Scientist: The target is a thioesterase family protein from Paracoccaceae: MGGVHGGWYGTLLDSTMSCAVQTMQPAGSGYTTLEFKTNITRAIPVGMEIEAIGTIQHSGRSTGVAEGIIRGVEDGKTYATGLATCLVLKP

The starting minibinder is: SKIIMQIEAKFDDIIVTIIIPIPEEEGPGHHNPEAERAIDEFYEKNKDIKNIDAVYANLKSLLKALLAQ

The predicted pose of the binder on its target:
């Protein structure tokens, strides 16, 4: 997934993007991530307050696509980005 | 003054804000009751999200994974 700190970023972005997909699906739907990619664009300074934002790009019957970013709350800068494709599993 | 990492999840048609306080120190197996409470409160406030149970489970798994790193 990523370098020394990339695992943390990947975990955060994966959940953020999959949560975005899940909010658009019927109750009881399952999911599995088919693939995702992350890019670390800046190292996050120690103690910086960050936000992770997931955005739906496509929500179909069997697939979901979401993108994610990690942004500094105070500076508004992008520290990481992600894109994920999920398979939606019917209840 | 402790540094708290805040996580906000926003969705294209629904803006959902989740504030999960993560301590600036990390260690395996640590509890974070403040973060657990934040996730529980998010669950109670967002019952109109269609698949909220899956989102809740996802957030609990995220917390466990982040604290293990």
């Amino acid at each position: 997934m990523g370098g020394v700190h990339g695992g943390w970023y990947g975990t955060l972005l994966d959940s953020t993007m999959s949560c975005a997909v899940q909010t658009m699906q019927p109750a009881g739907s399952g999911y599995t991530t088919l693939e995702f990619k992350t890019n670390i664009t800046r190292a996050i300074p120690v103690g910086m307050e960050i936000e992770a934002i997931g955005t739906i790009q496509h929500s179909g019957r069997s697939t979901g696509v979401a993108e994610g970013i990690i942004r500094g709350v105070e500076d508004g800068k992008t520290y990481a980005t992600g894109l994920a494709t999920c398979l939606v599993l019917k209840p | 003054s402790k540094i708290i990492m805040q996580i906000e999840a926003k969705f294209d048609d629904i803006i959902v804000t989740i504030i999960i306080p993560i301590p600036e120190e990390e260690g395996p197996g640590h509890h974070n009751p403040e973060a657990e409470r934040a996730i529980d409160e998010f669950y109670e406030k967002n019952k109109d999200i269609k698949n909220i149970d899956a989102v809740y489970a996802n957030l609990k798994s995220l917390l466990k994974a982040l604290l293990a790193q």

Where do they meet?

Colleague: All structures and outcomes here are computed, not measured. The binder's second helix lies along a target helix, with Val55 and Leu59 against target Cys19, Leu62 against target Leu12, and Leu66 against target Trp8. Binder Asn58 hydrogen-bonds to target Ser15, Ser18 and Gln22. At one end, binder Ile49 meets target Thr23, and binder Asn51 hydrogen-bonds to the backbone of a target loop. Binder Gln69 holds the other end.

Scientist: What happens with I4M, A9E and D12S in the binder's first strand?

Colleague: Predicted affinity is far lower. Ile4 originally grazes target Glu49, while Ala9 and Asp12 have no stable target partner. The variant cannot be placed reliably, and those sparse contacts don't explain why.

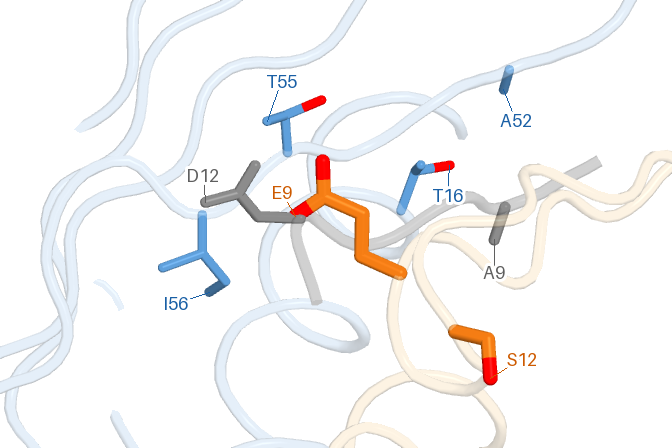
D12S and A9E on the earlier pose near target Thr16, Ala52 and Ile56, with old side chains gray, new ones orange and target residues blue. Only one of the repeated predictions is pictured each time, with dashes for its possible hydrogen bonds; the description keeps to bonds found in a majority of the models.

Scientist: And E8Y, A9G and D12W in that strand, with V55T in the second helix?

Colleague: This variant ranks worse. Tyr8 rests on target Ile53, which Glu8 only brushes, and forms backbone hydrogen bonds with target Gly54 and Ile56. But Thr55 keeps only target Cys19, losing valine's contacts with Gln22 and Thr23. That loss may outweigh the gains, though no swap is isolated.

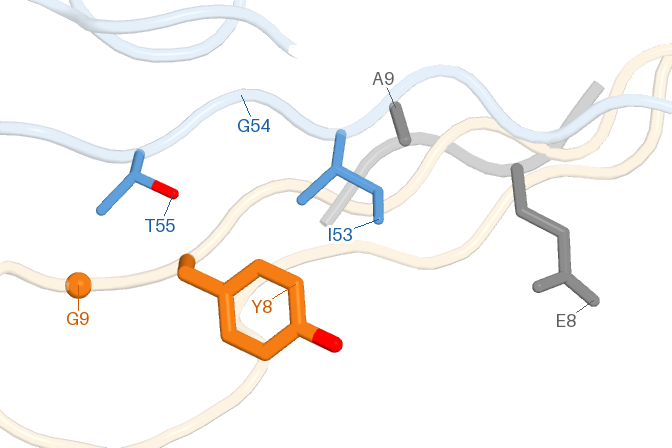
E8Y and A9G beside target Ile53, Gly54 and Thr55.

Scientist: How about I7V, E8K and A54V?

Colleague: The variant is predicted to bind far more weakly, with no dependable pose. In the baseline, Ile7 has no lasting target contact, Glu8 skims target Ile53, and Ala54 skims target Gln22 and Ser29. The charge reversal and size changes cannot be separated.

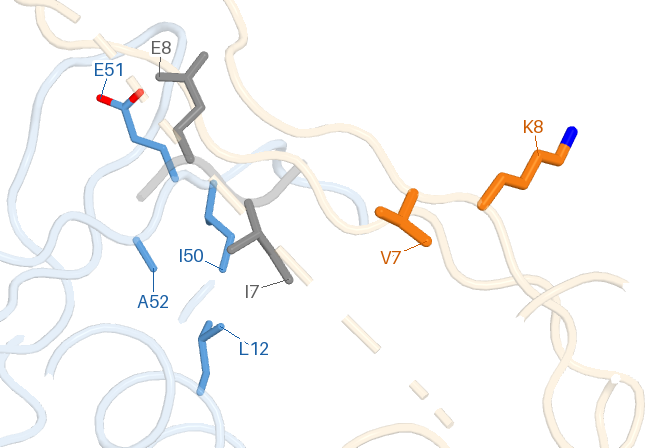
E8K and I7V on the earlier pose near target Leu12, Ile50 and Glu51.

Scientist: What does F11P do alone?

Colleague: It is predicted to be very harmful. Phe11 has no consistent target contact, yet with proline the binder's placement becomes uncertain. Proline lacks a backbone hydrogen-bond donor, so it plausibly disrupts the first strand.

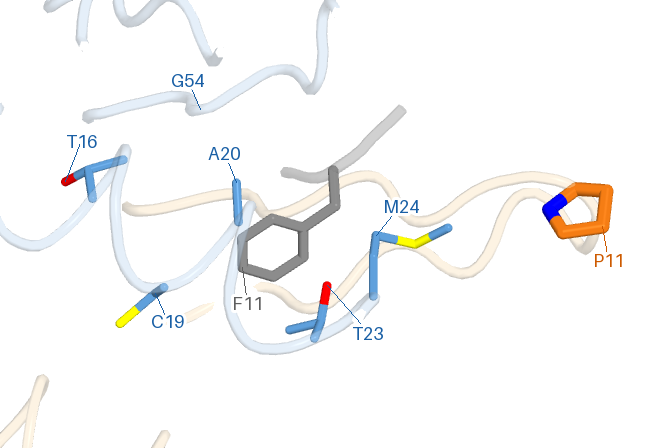
F11P on the earlier pose near target Cys19, Ala20 and Thr23.

Scientist: What about I3L, D12Y, A54Q and Q69W?

Colleague: Together they underperform badly in silico, leaving no reliable pose. Ile3, Asp12 and Ala54 have little or no target contact, but Gln69 lies against target Trp8 and hydrogen-bonds to its backbone and to target Thr11. Tryptophan cannot reproduce glutamine's amide bonding, which may contribute.

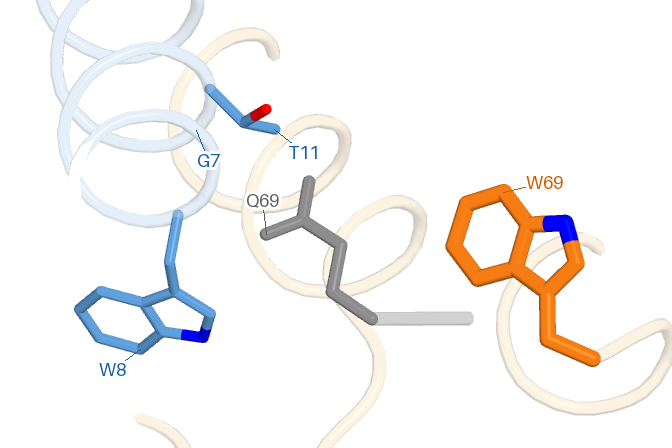
Q69W on the earlier pose beside target Gly7, Trp8 and Thr11.

Scientist: And F11I alone?

Colleague: It is predicted to be harmless, ranking about level, so the starting design remains the baseline. Ile11 gains a contact with target Ile56, without evident benefit. Isoleucine suits strands, which fits the idea that proline's problem is the backbone.

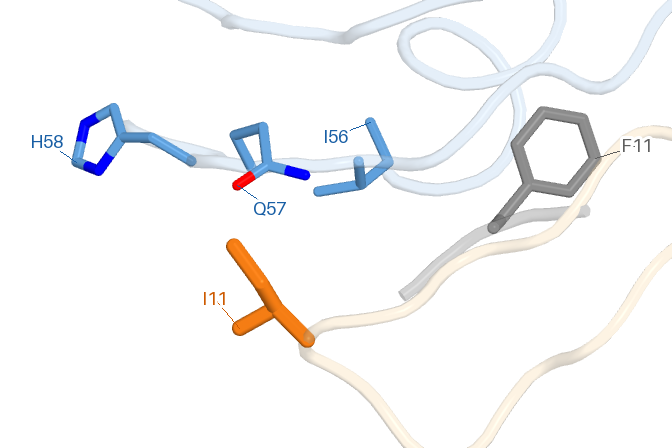
F11I near target Ile56, Gln57 and His58.

Scientist: How do Q6E, E8K, I49T and A54Y fare?

Colleague: They rank far worse, and the binder finds no convincing placement. Gln6, Glu8 and Ala54 originally touch the target only lightly, whereas Ile49 sits against target Thr23. A smaller, polar threonine could weaken that loop contact, or tyrosine could crowd the helix interface.

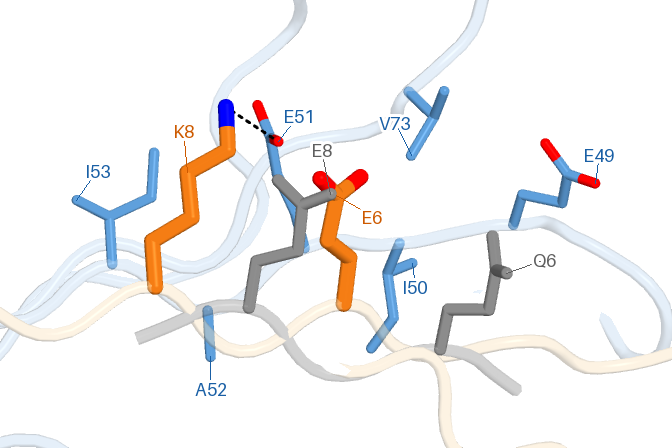
E8K and Q6E near target Glu49, Glu51 and Ile53.

Scientist: What comes of I4F, I7V, V55T and A65P?

Colleague: Predicted affinity is much lower, with no trustworthy pose. Ala65 only grazes target Thr11, but proline there could distort the second helix. The variant also makes position 55 more polar where it meets target Cys19, so the cause is unresolved.

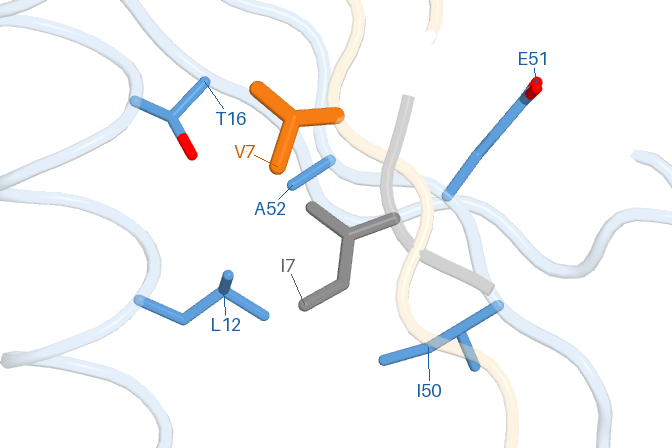
I7V on the earlier pose near target Leu12, Thr16 and Ile50.

Scientist: And F11H?

Colleague: Predicted affinity is essentially unchanged, and the baseline stays. Neither phenylalanine nor histidine holds a target contact here. This position appears to tolerate both polar and nonpolar side chains, provided the strand is preserved.

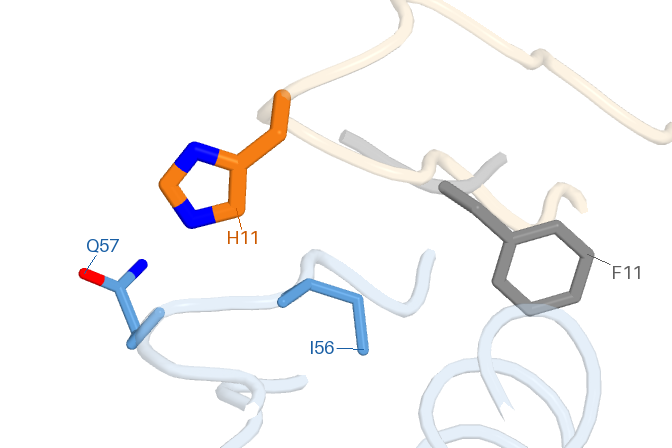
F11H near target Ile56 and Gln57.

Scientist: What about I4R, E26P, N32S and V55I?

Colleague: The combination is predicted to bind much more weakly, and its pose is uncertain. Loop residues Glu26 and Asn32 have no regular target partners, and Ile4 has only a faint one. Isoleucine might overfill Val55's space against target Cys19, Gln22 and Thr23, but the other swaps could matter too.

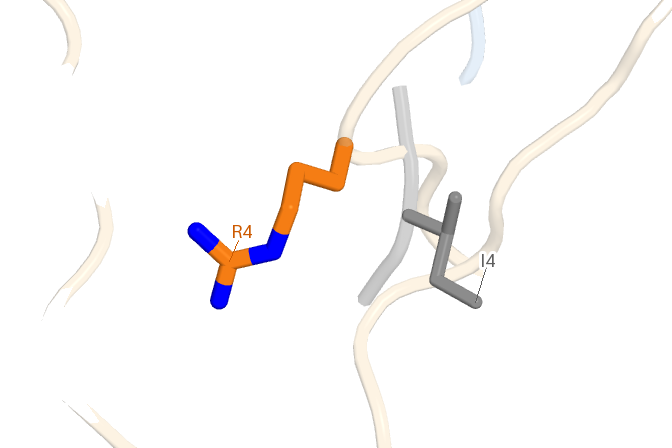
I4R on the earlier pose, with no target residue close enough to draw.

Scientist: What happens with I14G, P21K, E24R and N58H?

Colleague: Predicted affinity is higher, and this becomes the baseline. The pose shifts, and the binder's second strand engages at positions 21 and 24, previously free of stable target contacts. Lys21 meets target Glu51, a plausible charge match. Arg24 lies against target Trp8, Ile44 and Val46 and pairs its backbone with target Gly47 and Met48, while binder Val16 pairs with target Ile56.

In the helix, His58 keeps the hydrogen bonds to target Ser15 and Gln22, loses the one to Ser18, and reaches target Tyr31. Gly14, in a loop, just brushes target Met24. Removing Pro21 may help the strand pair, but no swap can take sole credit.

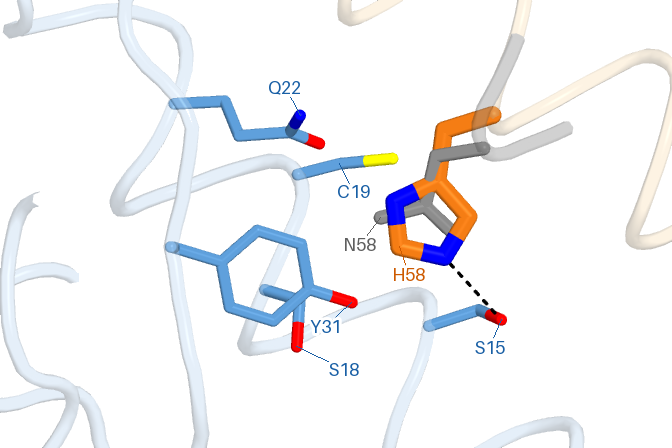
N58H among target Ser15, Ser18, Cys19, Gln22 and Tyr31.

Scientist: From that baseline, what do V16Q, R24Y, I49S and L66W do?

Colleague: They underperform by a wide margin in silico. Val16 nestles against target Thr23, Met24 and Ile56, whereas Gln16 makes only glancing contacts and loses the backbone bond. Tyr24 retains just target Val46, and Ser49 lets go of target Thr23, although Trp66 adds target Val4 to Trp8. Polar side chains at 16 and 49 probably suit this patch poorly.

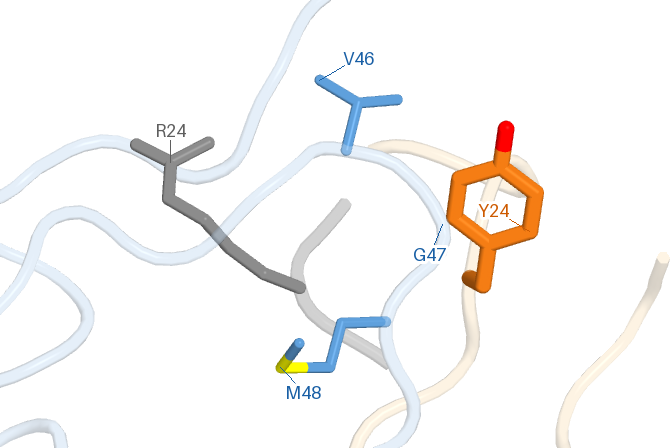
R24Y beside target Val46, Gly47 and Met48.

Scientist: How about Q6E, F11I and E26D?

Colleague: This variant ranks better, and all three swaps carry forward. The pose shifts, with Ile11 settling against target Thr23, which Phe11 only grazes. Position 6 stays without a stable partner, and Asp26 gives up Glu26's contact with target Val46. The backbone bond to target Ile56 passes from binder Val16 to Gly14. Since F11I alone is neutral in the starting design, these mixed changes offer no clear cause.

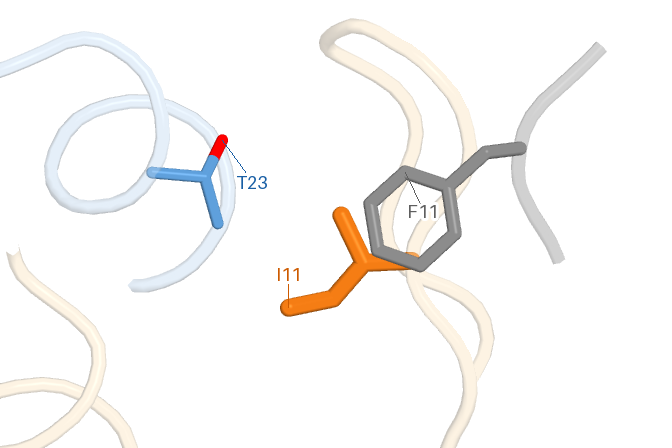
F11I beside target Thr23.

Scientist: And M5W, N51M and L62N?

Colleague: That set is predicted to be very harmful. Asn51's amide hydrogen-bonds to the backbone of target Gln22, Gly28 and Ser29; Met51 loses those bonds and lies against target Cys19, Gln22 and Thr23. Asn62 gains a hydrogen bond to target Ser15 but loses leucine's contact with target Leu12. Trp5 loses Met5's faint touch on target Trp8. Exchanging polar and nonpolar character at 51 and 62 is a likely cost.

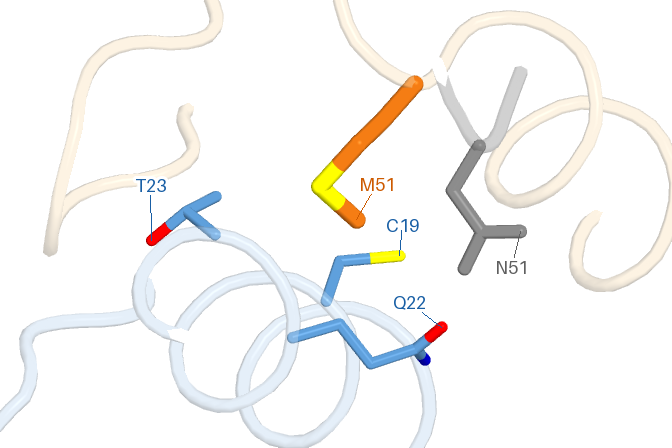
N51M near target Cys19, Gln22 and Thr23.

Scientist: What does P23I do alone?

Colleague: The variant is predicted to bind more tightly and becomes the baseline. Pro23, in the second strand, scarcely reaches target Val46 and Gly47, while Ile23 rests against target Gly47 and Glu49. Binder Val16 takes back the backbone bond to target Ile56 and regains target Met24, as binder Ile11 leaves target Thr23. Isoleucine probably improves both local packing and strand geometry.

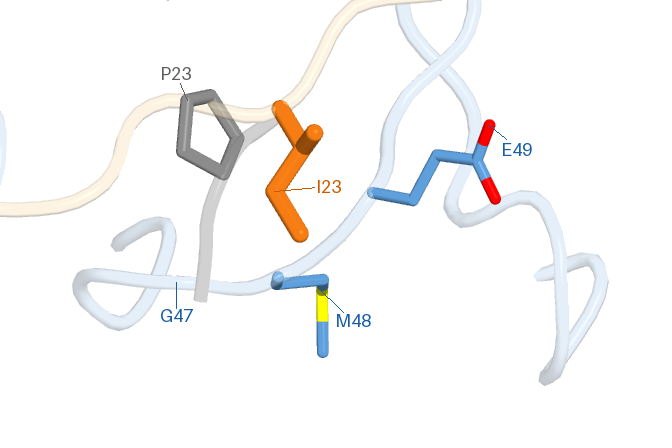
P23I beside target Gly47, Met48 and Glu49.

Scientist: What about V16I, R24Y and L66V?

Colleague: Predicted affinity is lower, so the baseline stands. Ile16 keeps target Thr23 and Met24 but loses the backbone bond to Ile56, and binder Thr17 loses its hydrogen bond to target Thr55. Tyr24 preserves arginine's contacts. The shorter Val66 holds target Trp8 but no longer reaches Thr11 or Leu12. That points toward positions 16 and 66, without separating them.

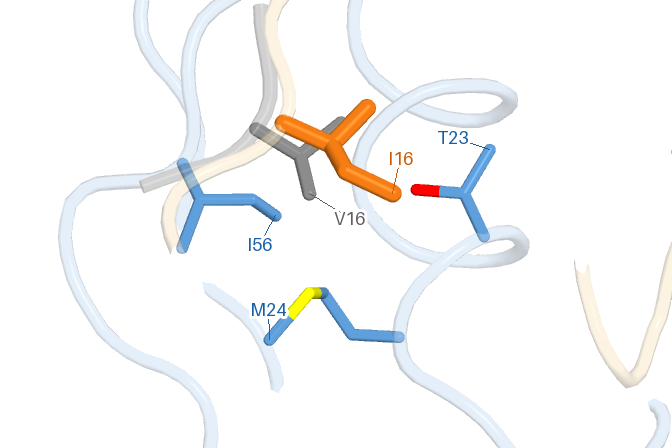
V16I near target Thr23, Met24 and Ile56.

Scientist: Which design is best overall?

Colleague: The one carrying Q6E, F11I, I14G, P21K, P23I, E24R, E26D and N58H. It ranks far better than the start, with a confidently predicted interface. Its sequence is: SKIIMEIEAKIDDGIVTIIIKIIREDGPGHHNPEAERAIDEFYEKNKDIKNIDAVYAHLKSLLKALLAQ

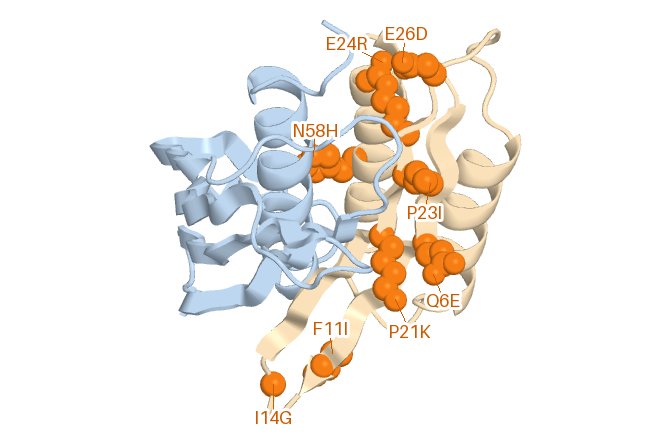
The final complex, with the target pale blue, the binder pale orange and side chains that differ from the start as orange spheres.

Scientist: So what does this target want from a binder?

Colleague: The predictions favor a strand and a helix working together. Binder positions 16, 18, 20, 22 and 24 pair their backbones with target Ile56, Gly54, Ala52, Ile50 and Gly47, respectively. Valine at 16 and isoleucines at 18, 20 and 22 also lay nonpolar side chains against the target helix. On the strand's other face, Thr17 hydrogen-bonds to target Thr55, Lys21 meets target Glu51, and Ile23 meets target Glu49. Only P23I is shown to help on its own in silico.

On the helix side, they favor nonpolar residues of fitting size: Val55, Leu59, Leu62 and Leu66, with Ile49 in the nearby loop. Hydrogen-bonding side chains complete the interface, with Asn51 at the target loop, His58 at target Ser15, Gln22 and Tyr31, and Gln69 at target Trp8 and Thr11.

The predictions argue against proline in the strands, most directly at 11 and 23. More tentatively, because those swaps come in groups, they disfavor polar residues at 16, 49, 55 and 62, a shorter side chain at 66, and losing the amides at 51 and 69.